Side-chain changes in a nanobody against a Pseudomonas adhesin

This site on a Pseudomonas adhesin poses a problem of mixed chemistry. Its strands are rich in alanine, valine and serine, small side chains that offer little to hold, while the surrounding loops carry asparagine, arginine and aromatic rings. A binder has to cover the nonpolar surface without stranding the polar groups beside it. Every structure and effect on binding here comes from a computer model's assessment of the interface, and none is measured.

The target sequence is: MVGLVIRDRDTGLVKVDMTMNISQTQGSVITNSANGSITIPPPPAGKTQFAVVVPLQDLQLEKGKLPAAVIANGVLSWAYRYNTNGWGNFSANCIIYYGYY

The starting nanobody is: QVQLVESGGGMVQPGGSLRLSCAASGFTFSDADMSWVRRAPGKGPEWVSYIFASAGGILYADSVKGRFTISRDNAKNTLYLQMNSLKPEDTALYYCAREAASPEDPVYWGQGTQVTVSS

A model of the two together, with the target as the first chain:
């Protein structure tokens, strides 16, 4: 875990303590414009898992579809469906970052 | 040959419950992502729920979250949709679908089972 604590120089009081809420990226996966799944490492006890979808190509004014992603039972899964952006004409290549916070 | 047969539809009052089943054959059920799609009178298809073949999870349309539960029994090659707190807006022909691994590949559909919610 990596964290940041900022203290007031004059008083020593903690101004910012981010050590308890710092997110950690465990890895990433490229979708190649296709549905898929991967097994991912479990989080440390008490942490919440996340997944973030980032397009790797221009969405051309909302023509590109993004996948929906879900983490369950140690597996990150994603699927391109019309209802994720409603107006897409193609499945955009994306990278999905996963981790915990 | 892929076959999907939906059952369990019927007429029910608002607030009621129904459980839909989909018997699948002609493919390795445990390898396939599966979904429920519905078509209301005068409307196009609306995706309802998606269940991944992997242990990856379940997705729901916002309109059914908290009321509907998708599940699968790989030993019986059967997909289920438990529908609770039904509303008149849920009235539709409900289809079971076998999803393709790629968006370019065909999706296979059943013939549908009718759900009618009215007082």
């Amino acid at each position: 875990m990596v964290g940041l604590v900022i203290r007031d120089r004059d008083t020593g009081l903690v101004k910012v303590d981010m050590t308890m809420n710092i997110s950690q990226t465990q890895g990433s996966v490229i979708t190649n414009s296709a549905n898929g799944s991967i097994t991912i490492p479990p989080p440390p006890a008490g942490k919440t898992q996340f997944a973030v979808v980032v397009p790797l190509q221009d969405l051309q004014l909302e023509k590109g579809k993004l996948p929906a992603a879900v983490i369950a039972n140690g597996v990150l899964s994603w699927a391109y469906r019309y209802n994720t952006n409603g107006w897409g004409n193609f499945s955009a290549n994306c990278i999905i970052y996963y981790g915990y916070y | 040959q892929v076959q999907l047969v939906e059952s369990g539809g019927g007429m029910v009052q608002p607030g009621g419950s129904l459980r839909l089943s989909c018997a699948a054959s002609g493919f390795t059920f445990s390898d396939a992502d599966m979904s429920w799609v519905r078509r209301a009178p005068g409307k196009g298809p609306e995706w309802v729920s998606y269940i991944f073949a992997s242990a990856g999870g379940i997705l729901y349309a916002d309109s059914v979250k908290g009321r509907f539960t998708i599940s699968r029994d790989n030993a019986k090659n059967t997909l289920y949709l438990q529908m609770n707190s039904l509303k008149p807006e849920d009235t539709a022909l409900y289809y079971c679908a076998r999803e393709a691994a790629s968006p370019e590949d065909p999706v296979y559909w059943g013939q549908g089972t009718q759900v009618t919610v009215s007082s």

Numbering runs sequentially along each chain, not by an antibody scheme, and residues belong to the binder unless assigned to the target. At the start, CDR2 lies against the target's strands, framework residue W47 rests on target R81, and P103 of CDR3 meets target Y80. Each trial modifies the parent sequence, meaning the best design so far.

The first trial is F52Y, at a CDR2 phenylalanine that lies against target V70, S77, W78 and A79. The change greatly loosens the predicted grip, and the binder can no longer be placed reliably. Tyrosine adds only a hydroxyl, so the ring probably occupies a closely fitted space with no room or partner for that group.

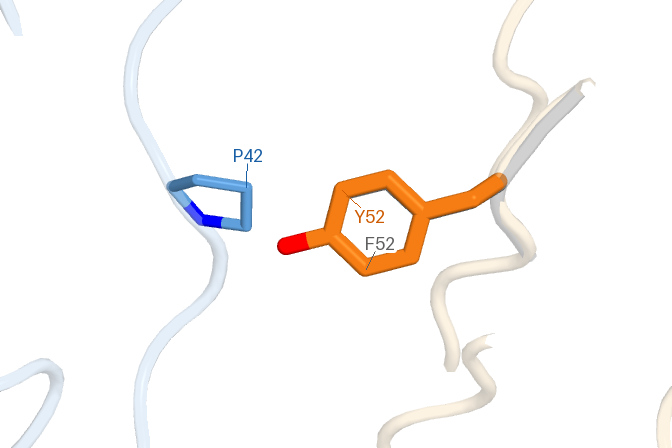
F52Y is shown near target P42, with the old binder laid onto the new pose, the old side chain gray, the new one orange and the target blue. These views use one predicted model apiece and draw its polar contacts as dashes; the text counts only contacts that most of the models share.

G56K puts lysine at a CDR2 glycine that grazes target A72. In its presence, predicted binding appears sharply diminished. No dependable pose emerges. The loop may need glycine's backbone freedom, or may lack space for a long side chain.

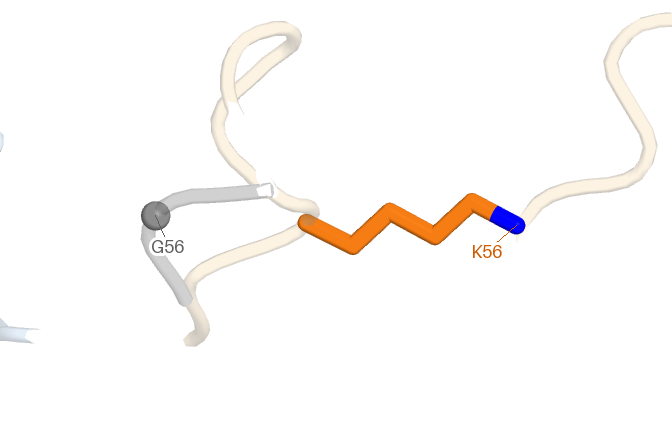
G56K is shown with the old binder laid onto the new pose and no target residue close enough to draw.

G56I gives the same glycine, beside target A72, a branched hydrocarbon. The direction of predicted binding is steeply downward, again without a trustworthy pose. Since charged and nonpolar replacements fare alike, bulk or backbone geometry is a likelier cause than charge.

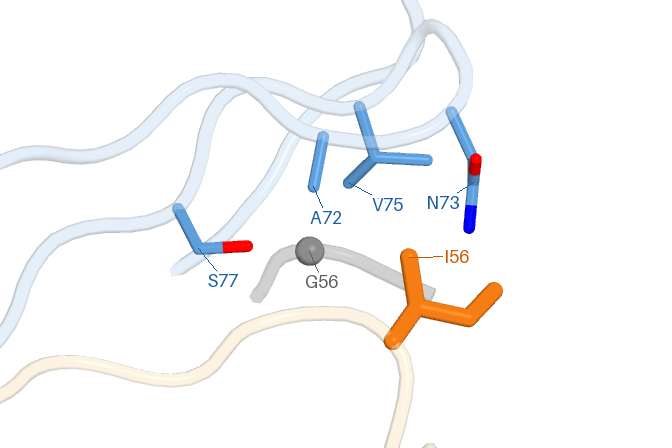
G56I is shown with target A72, N73, V75 and S77.

G57K changes the next glycine, which lightly touches target V70 and A72. In this variant, the modelled interaction is much weakened, and the binder's position is uncertain. Consecutive glycines allow a chain to turn tightly, and lysine may disturb such a turn.

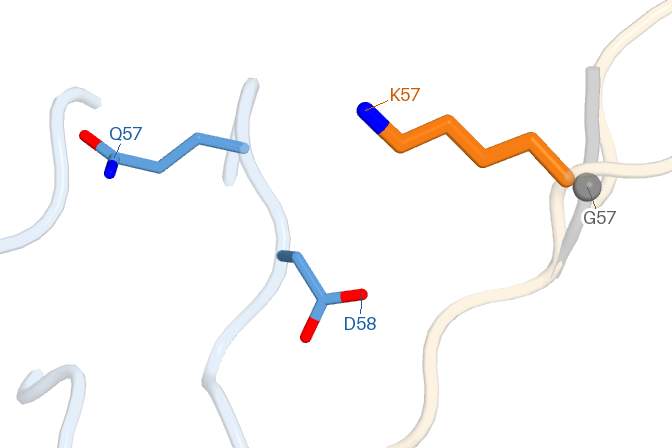
G57K is shown near target Q57 and D58, with the old binder overlaid on the new pose.

The next trial pairs S54K with G57P in CDR2, where S54 hydrogen bonds to target S77 and G57 skims target V70 and A72. The pair badly hurts computed binding and leaves no credible pose. Lysine could forfeit the hydrogen bond and proline could distort the loop, but this trial cannot separate the two.

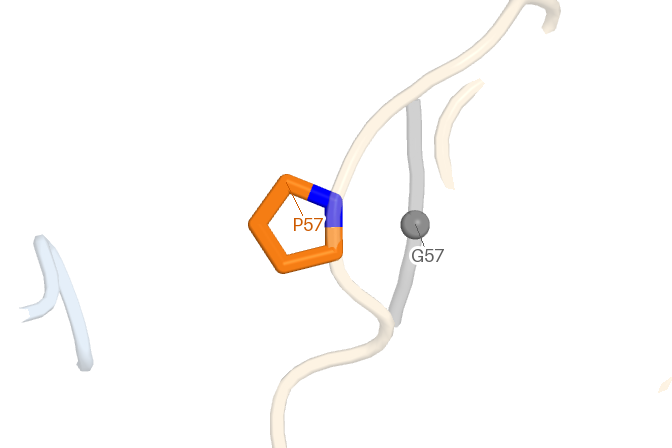
G57P is shown with the old binder overlaid on the new pose and no target residue within drawing range.

L59H alters a CDR2 leucine that sits against target A68 and V70. The predicted grip is thereby loosened a great deal, and the new contacts cannot be read with confidence. A flat, polar imidazole is presumably a poor partner for these small hydrocarbon side chains.

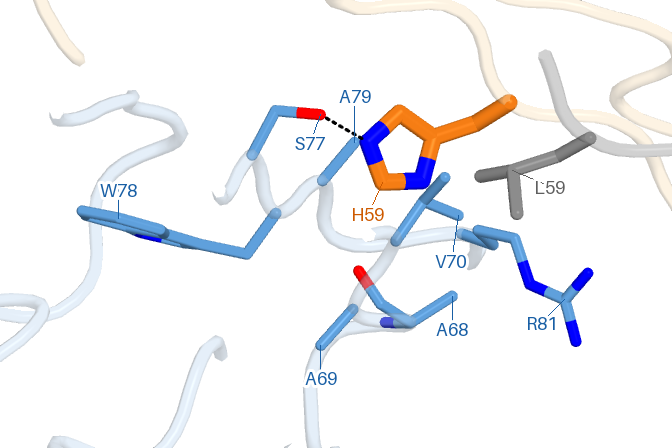
L59H is shown with target A68, A69, V70, S77, W78, A79 and R81.

A55Y enlarges a CDR2 alanine that rests on target V75 and makes a backbone hydrogen bond with target N73. With tyrosine present, predicted binding appears diminished. The pose is unsettled, but a large ring could plausibly hold the loop too far from the target for that bond to form.

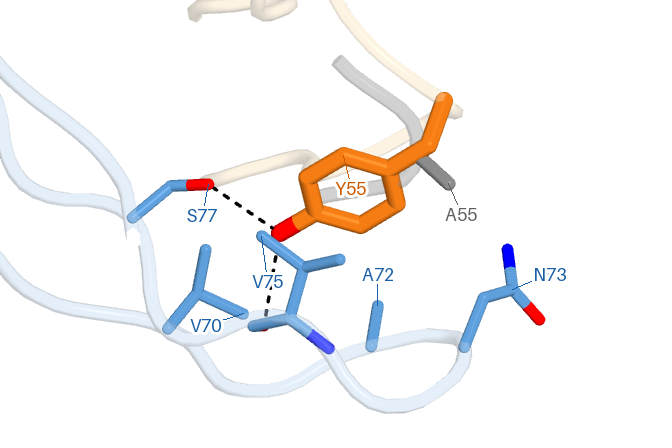
A55Y is shown with target V70, A72, N73, V75 and S77.

V107S replaces a CDR3 valine that has no consistent contact with the target. Predicted binding moves upward, and this variant becomes the parent sequence. Serine makes no lasting contact either, so the contacts do not explain the gain. A smaller, polar residue might influence how CDR3 settles.

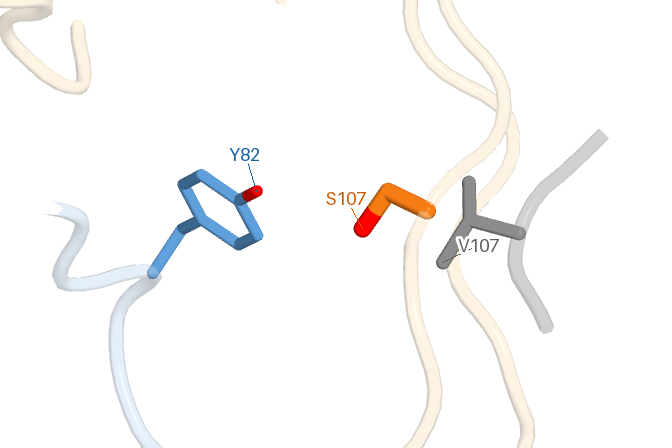
V107S is shown with target Y82.

With S107 carried forward, G57P and I58T are made together in CDR2. G57 brushes target V70 and A72, and I58 just reaches the same valine. In this variant, the computed interaction is greatly weakened, with no reliable placement. Either a constrained backbone at 57 or reduced hydrophobicity at 58 could be responsible.

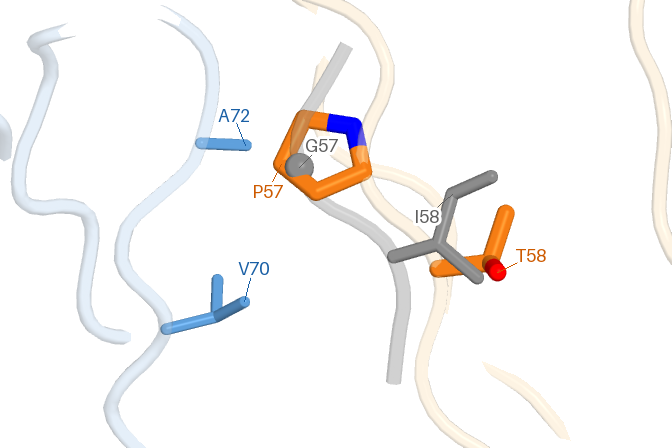
G57P and I58T are shown with target V70 and A72.

F52R and A100S change the ring covering target V70 and S77 through A79, along with a CDR3 alanine that grazes target N35. Together they severely hurt predicted binding, and the pose is undefined. Putting a charge on that largely nonpolar patch looks costly, although a contribution from A100S cannot be excluded.

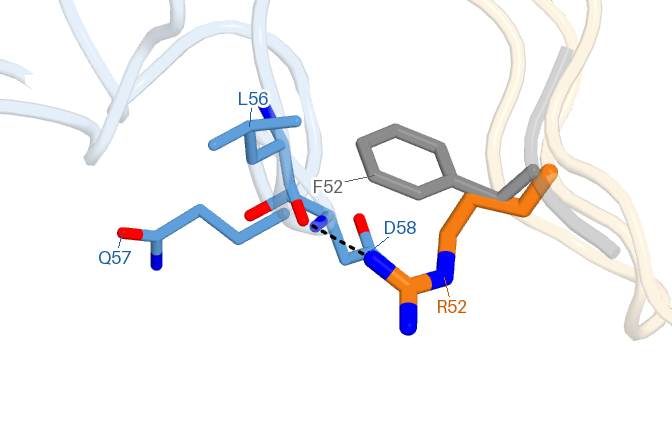
F52R is shown near target L56, Q57 and D58, with the old binder superimposed on the new pose.

Y50L alters a CDR2 tyrosine that leans on target A79 in the parent sequence. The modelled grip loosens. Leucine makes only glancing contact with that alanine, which suggests that hydrophobicity is insufficient without the ring's reach and flat face.

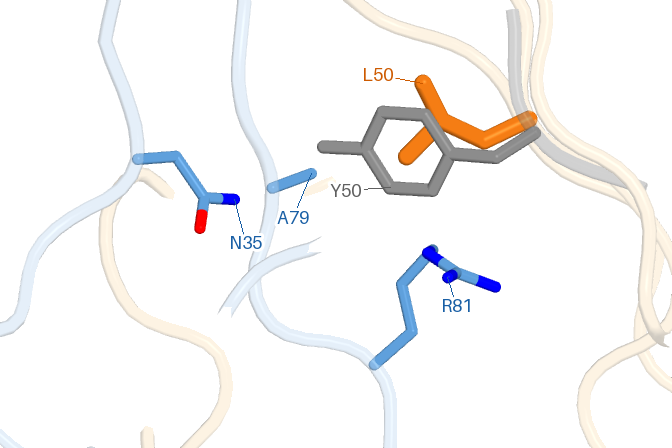
Y50L is shown with target N35, A79 and R81.

I58P introduces proline where isoleucine has marginal contact with target V70. In its presence, binding appears reduced in the prediction. Proline keeps that light touch, but F52 loses its packing against target V70, while L59 picks up target A69. Proline restricts the backbone and removes an amide hydrogen, so the cost probably comes through displaced neighbours.

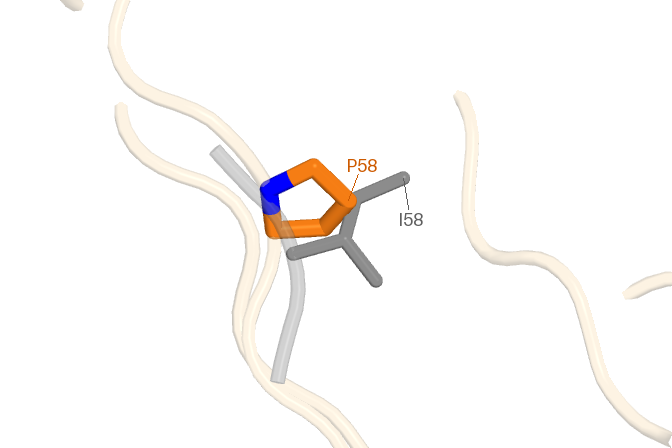
I58P is shown with no target residue near enough to draw.

F52M places a flexible thioether where the ring meets target V70, S77, W78 and A79. Predicted binding heads far downward, and no convincing pose remains. Taken with the tyrosine and arginine variants, this suggests that the patch needs both phenylalanine's shape and its lack of polarity.

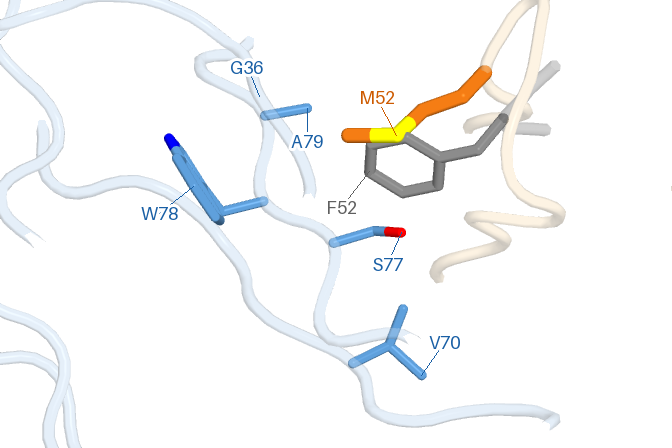
F52M is shown with target G36, V70, S77, W78 and A79.

Y50S exchanges the tyrosine over target A79 for a short side chain that also bears a hydroxyl. In this variant, the predicted interaction is much weakened, and the binder has no secure placement. The order of tyrosine, then leucine, then serine fits a need for enough side chain to reach and cover the strand.

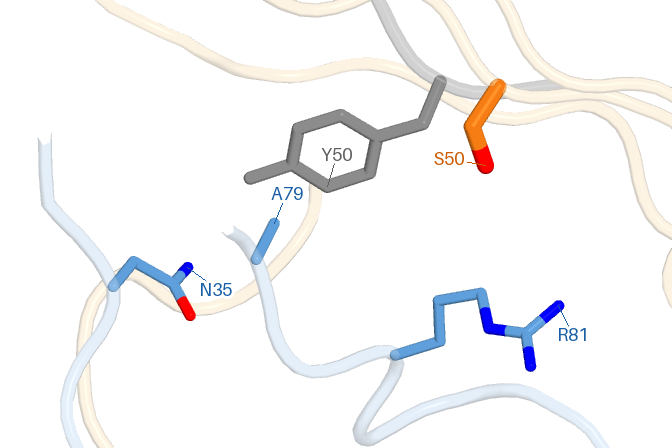
Y50S is shown with target N35, A79 and R81.

G57P is now evaluated alone, at the glycine skimming target V70 and A72. It hurts computed binding severely and leaves the pose unresolved. Proline is therefore sufficient for a large loss, and the earlier pairs say little about S54K or I58T. As lysine also fares badly here, glycine's small size or flexibility probably matters.

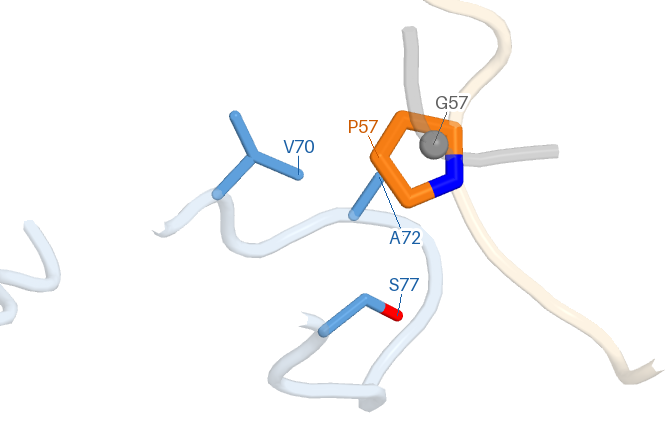
G57P is shown with target V70, A72 and S77.

The binder is next altered by S54V and L59V. In the parent sequence, S54 now hydrogen bonds to target S37, and L59 lies against target A68 and V70. The predicted grip tightens greatly, and both changes join S107 in a new parent sequence. V54 gives up the hydrogen bond and lightly touches target S37, V75 and S77, while V59 keeps leucine's partners and adds target Y82. The pose shifts, bringing framework residues P45 and W47 against target W87 and Y82 respectively, and E99 of CDR3 against target R81. Compact nonpolar side chains may let the nanobody settle across more of the site, but neither change can be credited alone.

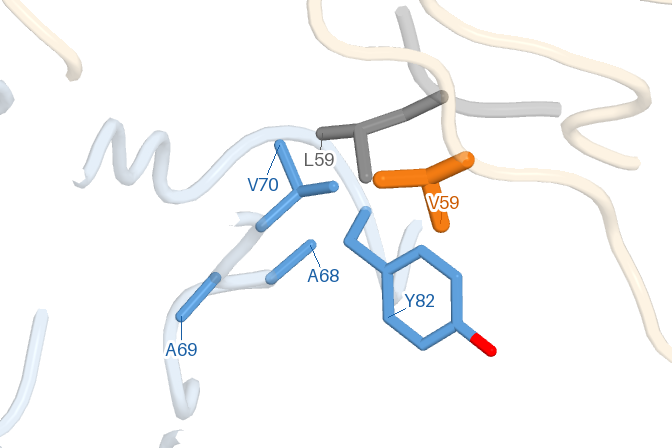
L59V is shown with target A68, A69, V70 and Y82.

V54K and D105E change the valine brushing target S37, V75 and S77, and a CDR3 aspartate that makes a backbone hydrogen bond with target R81. With both present, predicted binding appears diminished. K54 lies against target V75, but E105 has no steady partner, and the packing of P45, W47 and E99 on target W87, Y82 and R81 is lost. Either longer side chain might disturb the broader seating.

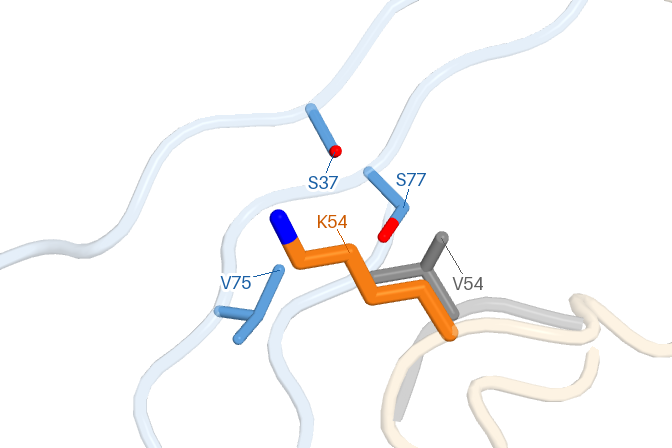
V54K is shown with target S37, V75 and S77.

The best design of the series carries S54V, L59V and V107S. Its predicted binding ranks far above that of the start, although the modelled interface is only moderately confident.

Its sequence is: QVQLVESGGGMVQPGGSLRLSCAASGFTFSDADMSWVRRAPGKGPEWVSYIFAVAGGIVYADSVKGRFTISRDNAKNTLYLQMNSLKPEDTALYYCAREAASPEDPSYWGQGTQVTVSS

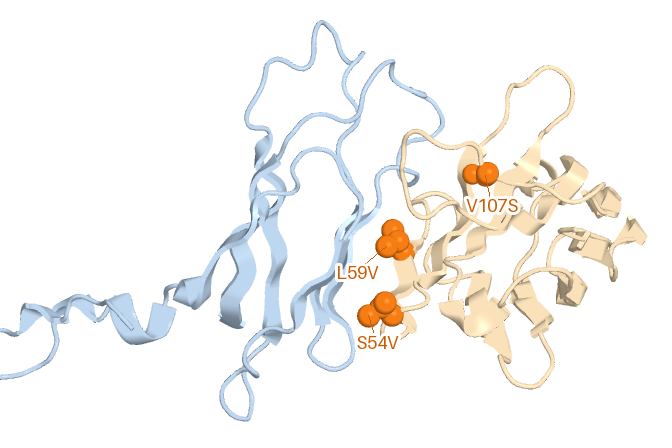
The whole final complex is shown with the target pale blue, the binder pale orange and the side chains that differ from the start as orange spheres.

Against this target, the predictions favor a closely fitted, largely nonpolar CDR2 over the strands. They prefer phenylalanine at 52 on target V70 and S77 through A79, tyrosine at 50 reaching target A79 and R81, and a small residue at 55 beside target N73 and V75. Glycine is preferred at 56 and 57 despite making little contact. Valines at 54 and 59 are favored as a pair, with V59 meeting target A68, V70 and Y82.

Around this core, the favored design engages the target's loops. Framework P45 and W47 meet target W87 and Y82, P103 rests on target A34, N35 and Y80, and A101 makes a backbone hydrogen bond with target N35. Target R81 receives polar partners: a salt bridge from E99, a backbone hydrogen bond with D105 and, in this final pose, a hydrogen bond from S107. Of these outer positions, only 107 is tested alone, and there serine is preferred to valine.

The predictions argue against added polarity or loss of the ring at 52, shorter side chains at 50, bulk at 55 through 57, proline at 57 or 58, histidine at 59, and lysine at 54 combined with glutamate at 105.